BsuPI domain binder: nanobody substitutions and their predicted effects

Target, the BsuPI domain of an intracellular proteinase inhibitor from the TACK group: MMCVIGIMLIPQVYALDPLERVPIEFPRLVNAFNSPVSENVNVNQQVQIASEVTNKQGTIQDFVYIVQIRNEDNIIVSLGWSTGTLQPSQTFSQARSWTPDSPGTYTADIFVWKSFSEPEALSEGKTIKITVS

Starting nanobody, with residues numbered sequentially along the chain: QVQLQESGGGSVQAGGSLKLSCAASGRTSRIYAIGWFRQAPGQDREFVATIFRSGNTYYADSVKGRFTISRDNAKNTGYLQMNSLKPEDTAVYYCAADVNDDGSGVGEFDYWGQGTQVTVSS

Modelled complex:
Amino acid sequence: MMCVIGIMLIPQVYALDPLERVPIEFPRLVNAFNSPVSENVNVNQQVQIASEVTNKQGTIQDFVYIVQIRNEDNIIVSLGWSTGTLQPSQTFSQARSWTPDSPGTYTADIFVWKSFSEPEALSEGKTIKITVS
Amino acid sequence: QVQLQESGGGSVQAGGSLKLSCAASGRTSRIYAIGWFRQAPGQDREFVATIFRSGNTYYADSVKGRFTISRDNAKNTGYLQMNSLKPEDTAVYYCAADVNDDGSGVGEFDYWGQGTQVTVSS
């Protein structure tokens, strides 16, 4: 029995995997001049948690880029975000700053959701491990 | 410029409830998000919850299902209802705010209160 959604009146590609709609690529640390920074960071050294986000869908997509920083006890010590809108196939460079004030091992978690009101993920999350001394 | 003052802290037995308030004054029309953080002695300050101007919320996993953040925009006040309290919830609780002075879409917590103590006994 043929799938009804396969009727001849719908000649378009089916929707992407939900977590591949706005993939996060090239998660990295950069400085204020967008130059690479080592994942070994000094206390009080401001860094940017940066990624490229691309709308792989055929329709416009609102999103929020979220960075949370966890310490080695998995406690969120910092939360920052930026909102935006991507046209089909459009790529934005997204970044959020963080200035560590204590030595230790941290994890930056990077998420892209539709919005805080619709916390539906548009990408697999990414992480960066950061050593602060 | 925004000033924040917490209230409603105190002592309670495990399993009990408390409701914290965060009164905002100053340029309160620019508050995009109100959040709560907490800090126990010898620990890093921990994110607890945030509520955006839209009414939507984001919670740390450690408090999901037990805590409810809300806001009353007419009173410029945020609230944290804390239920099923555990000794691990003992901390100084800080209110924080993001002030968005335009439509930039970029957010972080820039303003902080002085804190209110919550103590949960076993």

All structures and all changes in binding on this page are computed by a model that predicts how each variant sits on the target; none has been measured.

1. S54I + N56F was evaluated for its effect on binding to the target, and the predicted call is favorable. Both positions are in CDR2. In the starting nanobody, Ser54 has no steady contact with the target, while Asn56 packs against target residues Phe116 and Ser117, which lie in a loop. In the mutant, Ile54 packs against Phe116 and Ser117, and Phe56 reaches Trp113, Phe116 and Pro119. Binder Tyr58, also in CDR2, trades packing on Trp113 for packing on Ile76. A likely reason for the gain is that two nonpolar side chains suit this largely nonpolar patch better than two polar ones, though the pair was changed together and the credit can't be divided. Both substitutions are carried into the parent sequence.

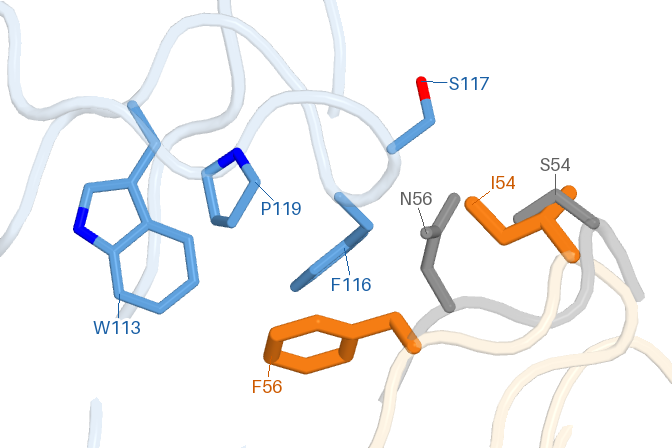
Close-up of S54I + N56F, with the old side chains in gray, the new ones in orange and target residues Trp113, Phe116, Ser117 and Pro119 in blue. Here and below, any dashes link polar atoms that lie close in one sampled model; only those that persist from model to model count as bonds in the text.

2. Looking at Y32K + Y58F, the predicted binding verdict is unfavorable, and by a large margin. In the parent sequence, CDR1 residue Tyr32 packs on target Trp81, and CDR2 residue Tyr58 packs on target Ile76. In the mutant, neither Lys32 nor Phe58 is placed with confidence, so no new contacts can be read for them. Lysine replaces an aromatic ring with a flexible, positively charged chain, which may suit Trp81 poorly. Phenylalanine only removes a hydroxyl. Because the two changes came together, the loss can't be assigned to either. The parent sequence stays as it was.

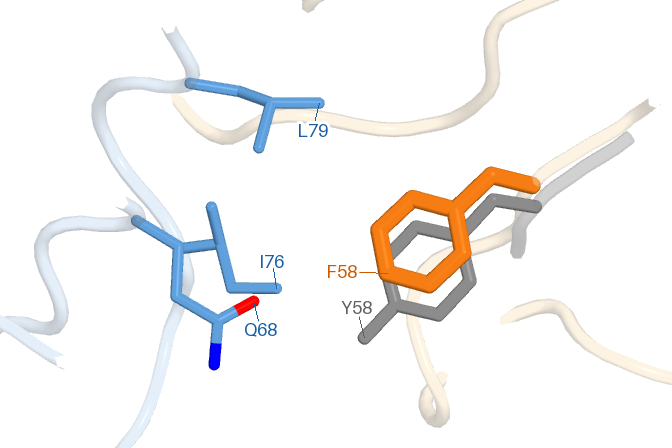
Close-up of Y58F, with target residues Gln68, Ile76 and Leu79.

3. The grip of the F56V variant on the target is predicted to loosen greatly. Phe56 in CDR2 packs on target Trp113, Phe116 and Pro119. Val56 still touches Phe116 and now meets Ser117, but it gives up Trp113 and Pro119. The neighborhood shifts too: binder Ile54 loses its packing on Phe116 and Ser117, while Tyr58 leaves Ile76 for Leu79 and Trp113. Valine is nonpolar but much smaller than phenylalanine and has no ring, so it is probably too small to cover this patch. The parent sequence keeps Phe56.

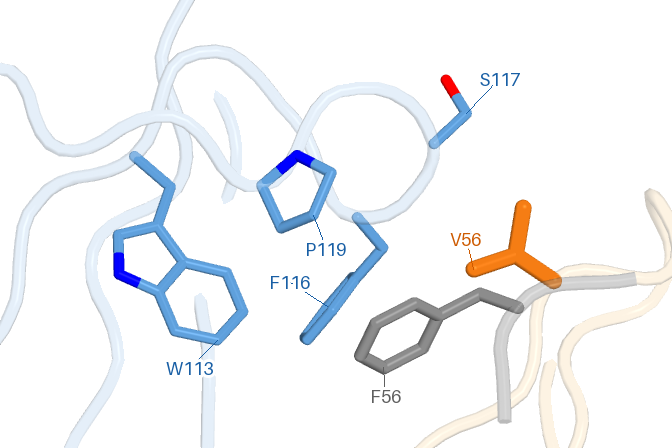
Close-up of F56V, with target residues Trp113, Phe116, Ser117 and Pro119.

4. N100D renders the binder more potent at binding the target, according to the prediction. Residue 100 is in CDR3 and has no steady contact with the target, either as asparagine or as aspartate. The one listed difference lies elsewhere, where binder Tyr58 no longer packs on target Ile76. The substitution swaps a neutral polar side chain for a negatively charged one of similar size, but the contacts don't explain why that should help. Asp100 joins the parent sequence, which now carries Ile54, Phe56 and Asp100.

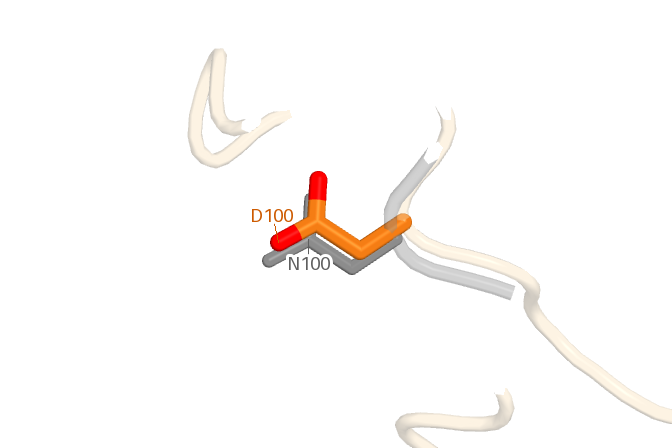
Close-up of N100D, where no target residue is close enough to be drawn.

5. As for F52Y, the binder ends up binding much worse in the prediction. Phe52 is a CDR2 residue that packs on two aromatic target residues, Trp81 in a strand and Phe116 in a loop. Tyr52 is not placed with confidence, so its contacts are unknown. The two side chains differ only by a hydroxyl group, which suggests that the added polar group is poorly accommodated at this aromatic contact. Phe52 remains in the parent sequence.

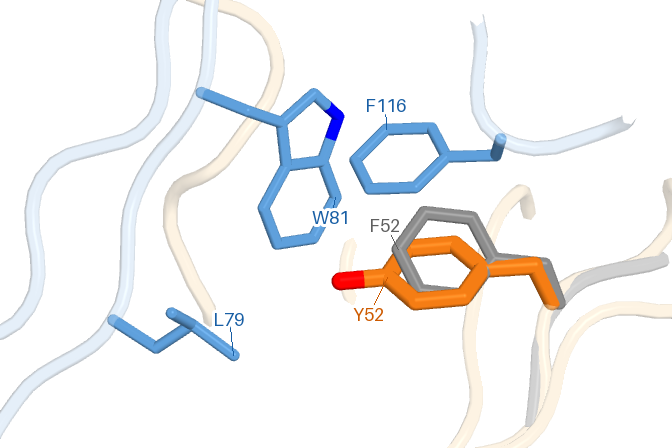
Close-up of F52Y, the variant laid onto the earlier design's pose, with target residues Leu79, Trp81 and Phe116.

6. Effect on affinity, F56K: detrimental, with a large predicted loss. The parent's Phe56 packs on target Trp113, Phe116 and Pro119. Lys56 has no confident placement there. Lysine is long enough to reach across a surface, but it has no aromatic ring and carries a positive charge, which is likely to be a poor match for these three nonpolar neighbors. Taken with F56V, the result suggests that neither a small nonpolar side chain nor a long charged one replaces the ring. The parent sequence is unchanged.

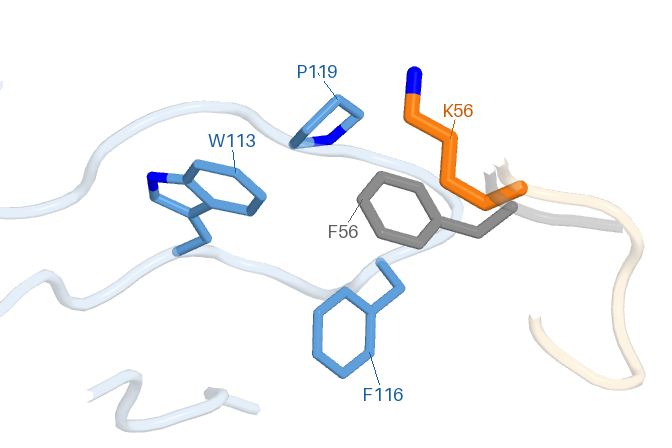
Close-up of F56K, with target residues Trp113, Phe116 and Pro119.

7. Y32N was evaluated for its effect on binding to the target, and the predicted call is favorable. Tyr32 in CDR1 packs on target Trp81; the smaller Asn32 makes only marginal contact with it. The hydrogen bond between binder Tyr58 and target Gln68 also disappears. The mutant therefore improves while its listed contacts shrink, and those contacts don't explain the gain. One possibility is that a large ring is unnecessary here, since binder Phe52, Asp98 and Phe109 also pack on Trp81. Asn32 is carried forward, alongside Ile54, Phe56 and Asp100.

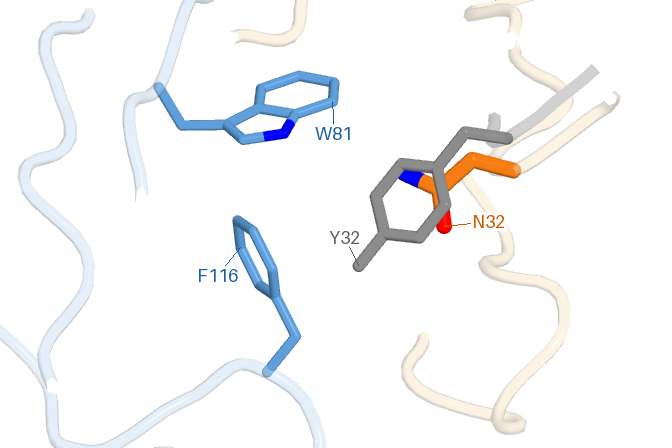
Close-up of Y32N, with target residues Trp81 and Phe116.

8. Looking at G105Q, the predicted binding verdict is neutral. Gly105 is in CDR3 and pairs with target Thr83, a strand residue, through hydrogen bonds made by the glycine's own backbone. Gln105 keeps those bonds, and its new side chain also packs on Thr83. The unchanged backbone pairing probably accounts for most of what this position offers, with the extra side-chain contact adding nothing noticeable. The parent sequence retains Gly105.

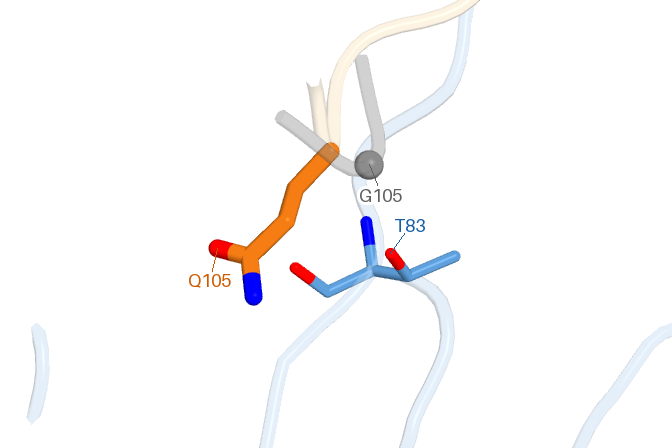
Close-up of G105Q, with target residue Thr83.

9. The grip of the E108F variant on the target loosens, and the predicted loss is large. Glu108 in CDR3 forms a salt bridge with target Arg96, which sits in a strand. Phe108 has no confident placement. Whatever its pose, phenylalanine is uncharged and can't form a salt bridge, so losing the charge pairing with Arg96 is the likely cause. Glu108 stays in the parent sequence.

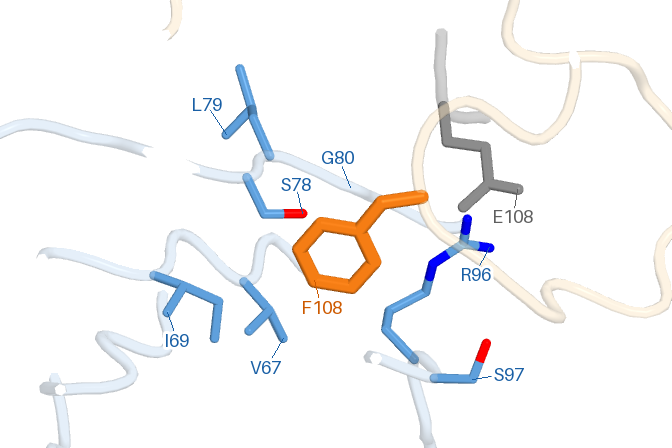
Close-up of E108F, with target residues Val67, Ile69, Ser78, Leu79, Gly80, Arg96 and Ser97.

10. E108L renders the binder far less potent at binding the target, again as a prediction. The starting point is the same salt bridge between binder Glu108 and target Arg96. Leu108 is not confidently positioned. Leucine is closer to glutamate in size than phenylalanine is, but it also lacks a charge. That both uncharged replacements fail in the model fits the idea that the negative charge matters here, rather than bulk alone. The parent sequence is kept.

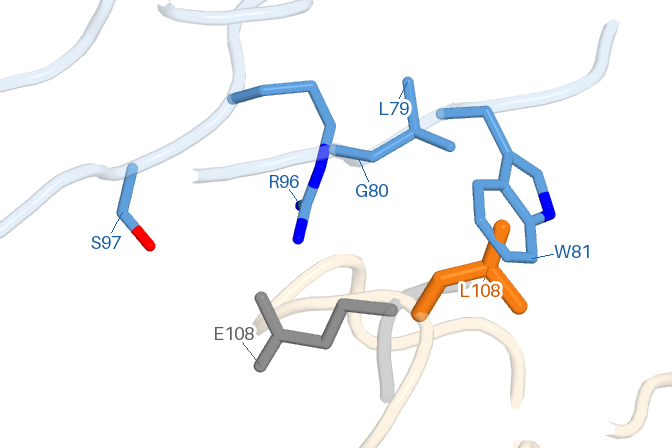
Close-up of E108L, the variant laid onto the earlier design's pose, with target residues Leu79, Gly80, Trp81, Arg96 and Ser97.

11. As for G107V, the binder ends up binding much worse, by the model's estimate. Gly107 in CDR3 has no side chain and meets target Trp81 through a hydrogen bond between the two backbones. Val107 is not placed with confidence, so whether that bond survives can't be said. Valine adds a branched side chain next to the backbone, and this bulk may interfere with the close pairing. Gly107 remains in the parent sequence.

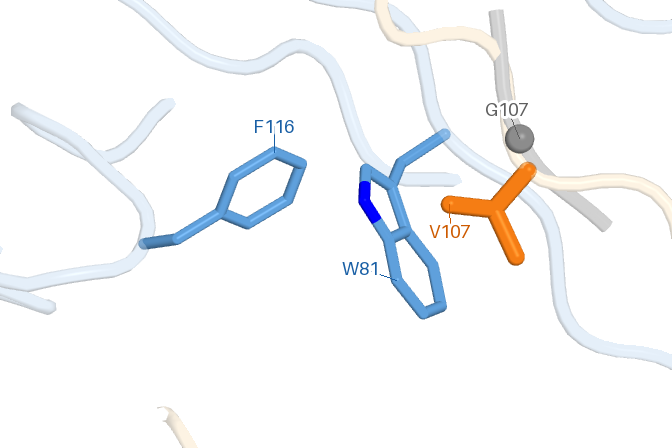
Close-up of G107V, with target residues Trp81 and Phe116.

12. Effect on affinity, F56N: detrimental, with a large loss expected. This puts the starting asparagine back at position 56 while Ile54, Asp100 and Asn32 stay in place. Asn56 packs on target Phe116 and Ser117, losing Trp113 and Pro119. Binder Ile54 loses its packing on Phe116 and Ser117, even though Tyr58 regains its hydrogen bond to Gln68 and packs on Leu79 and Trp113. The likely reason is that asparagine is small and polar where the target offers nonpolar surface. In this parent sequence, then, Phe56 on its own is worth a great deal to the prediction, and it is kept.

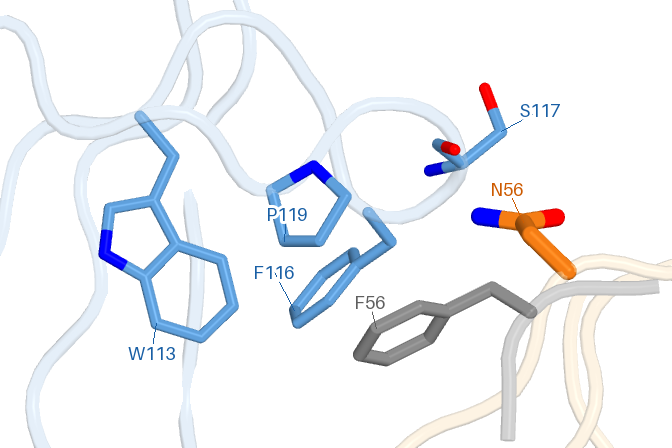
Close-up of F56N, with target residues Trp113, Phe116, Ser117 and Pro119.

13. I54L was evaluated for its effect on binding to the target, and the predicted call is strongly unfavorable. Ile54 in CDR2 packs on target Phe116 and Ser117. Leu54 makes no steady contact with the target, although binder Tyr58 regains its hydrogen bond to Gln68. Isoleucine and leucine are equally nonpolar and have the same number of atoms, so the difference presumably comes from where the side chain branches. The parent sequence keeps Ile54.

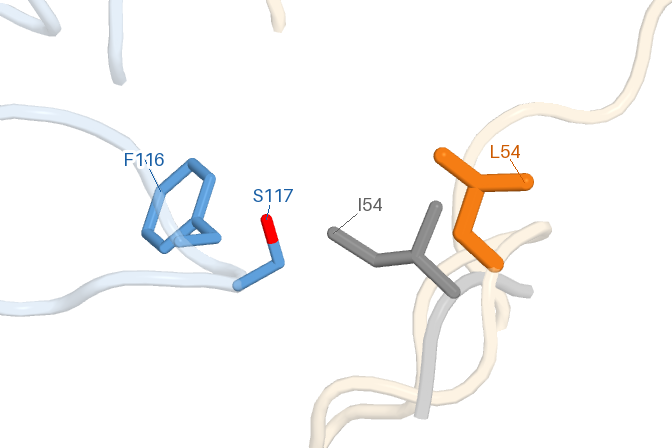
Close-up of I54L, with target residues Phe116 and Ser117.

14. Looking at F52Y in the present parent sequence, which has Asn32 in place of Tyr32, the predicted binding verdict is unfavorable by a large margin. Phe52 still packs on target Trp81 and Phe116, and Tyr52 again lacks a confident placement. The outcome matches that of trial 5, so the change at position 32 doesn't make the tyrosine acceptable. An unwelcome hydroxyl remains the simplest explanation. Phe52 stays.

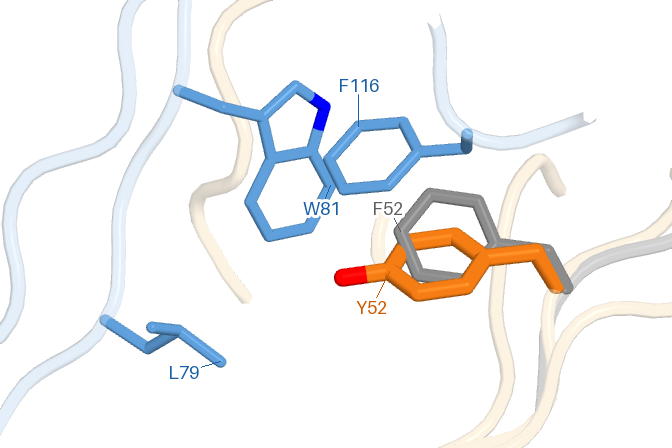
Close-up of F52Y, the variant laid onto the earlier design's pose, with target residues Leu79, Trp81 and Phe116.

15. The grip of the N32F variant on the target loosens, a plain rather than a large loss in the prediction. Asn32 makes only marginal contact with target Trp81, whereas Phe32 packs on it. Binder Tyr58 also regains its hydrogen bond to Gln68, but Phe56 loses its packing on Pro119. As in trial 7, the version with more contact at Trp81 is the one predicted to bind less well, so an aromatic ring at position 32 seems to cost more than it returns. Asn32 is retained.

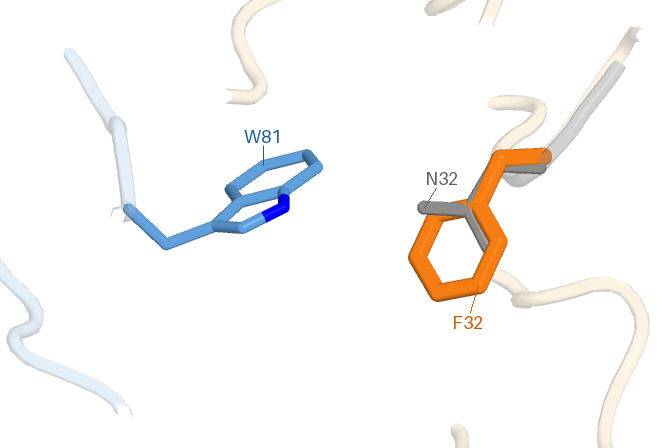
Close-up of N32F, with target residue Trp81.

16. E108K renders the binder much less potent at binding the target, as modelled. Glu108 forms its salt bridge with target Arg96, and Lys108 has no confident placement. This substitution reverses the charge, putting a positive side chain where the target already presents one, so repulsion probably replaces attraction. The parent sequence keeps Glu108.

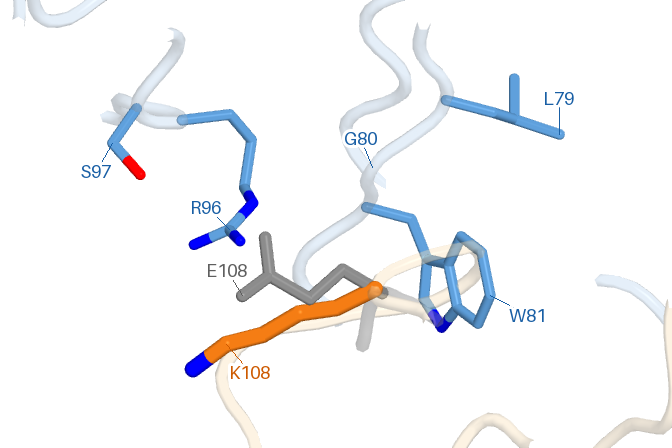
Close-up of E108K, the variant laid onto the earlier design's pose, with target residues Leu79, Gly80, Trp81, Arg96 and Ser97.

17. As for F109Y, the binder ends up binding about as well as before, in the model's estimate. Phe109 in CDR3 packs on target Trp81. Tyr109 keeps that contact and also packs on Leu79. Retaining the aromatic ring probably preserves what matters, and the hydroxyl is tolerated here, unlike at position 52. The parent sequence retains Phe109.

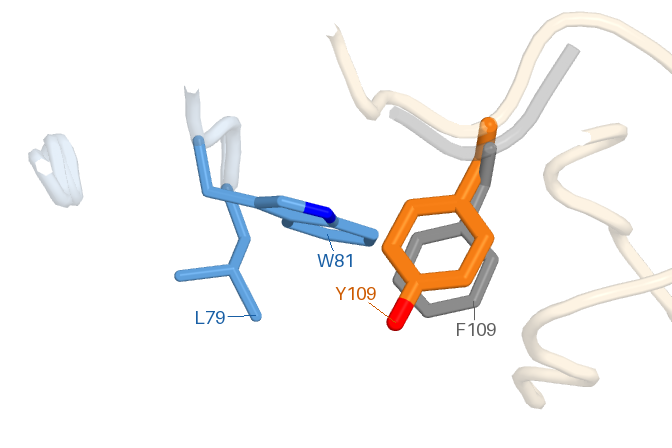
Close-up of F109Y, with target residues Leu79 and Trp81.

18. Effect on affinity, Y58E: detrimental, with a large predicted loss. In the parent sequence, Tyr58 makes only slight contact with target Gln68 and Ile76. Glu58 is not placed with confidence. Glutamate swaps an aromatic ring for a negatively charged chain, which may be unwelcome beside Ile76, but such slight contacts don't account for the size of the loss. Tyr58 stays.

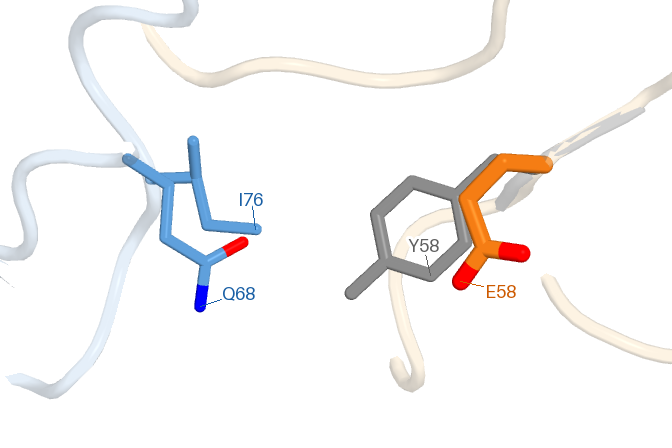
Close-up of Y58E, with target residues Gln68 and Ile76.

The best design overall is the parent sequence as it stands after trial 7, carrying S54I, N56F, N100D and Y32N. It is predicted to bind far better than the starting nanobody; whether it binds in reality is unknown.

Final nanobody: QVQLQESGGGSVQAGGSLKLSCAASGRTSRINAIGWFRQAPGQDREFVATIFRIGFTYYADSVKGRFTISRDNAKNTGYLQMNSLKPEDTAVYYCAADVDDDGSGVGEFDYWGQGTQVTVSS

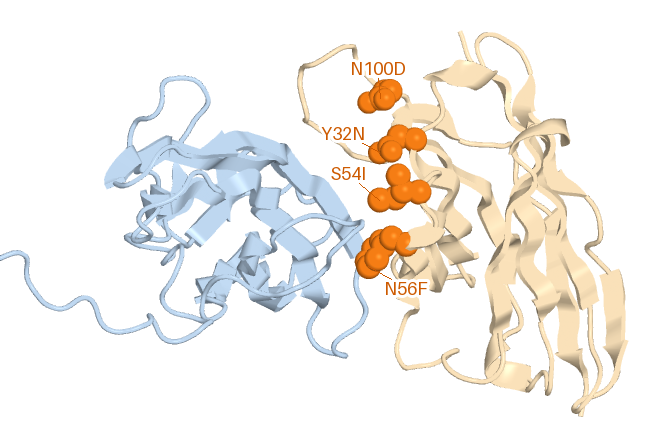
The whole final complex, with the target in pale blue, the binder in pale orange and the side chains that differ from the start shown as orange spheres.

What this target wants from a binder, as far as the predictions go, is a nonpolar CDR2 and a CDR3 that combines backbone pairing with one well-placed negative charge. At position 56 they favor phenylalanine against Trp113, Phe116 and Pro119; valine, asparagine and lysine all fall well short. Position 54 favors isoleucine over leucine, though its advantage over the original serine was only seen together with N56F. Position 52 favors phenylalanine, and tyrosine is best avoided there.

In CDR3, the predictions favor glutamate at position 108 to pair with Arg96, and neither uncharged nor positive replacements. They favor glycine over valine at 107, while 105 accepts glutamine and 109 accepts either phenylalanine or tyrosine. Aspartate at 100 is favored for reasons the contacts don't show.

Position 32 favors asparagine over either aromatic tried, so more contact with Trp81 is not always better. Tyrosine at 58 is worth keeping: glutamate is strongly disfavored, while phenylalanine was tried only alongside Y32K and remains unresolved. Framework residues Asp44, Glu46 and Phe47 also touch the target, at Asn71, Val77, Ile75, Ile76 and Leu79, but they were never varied, so their importance is untested.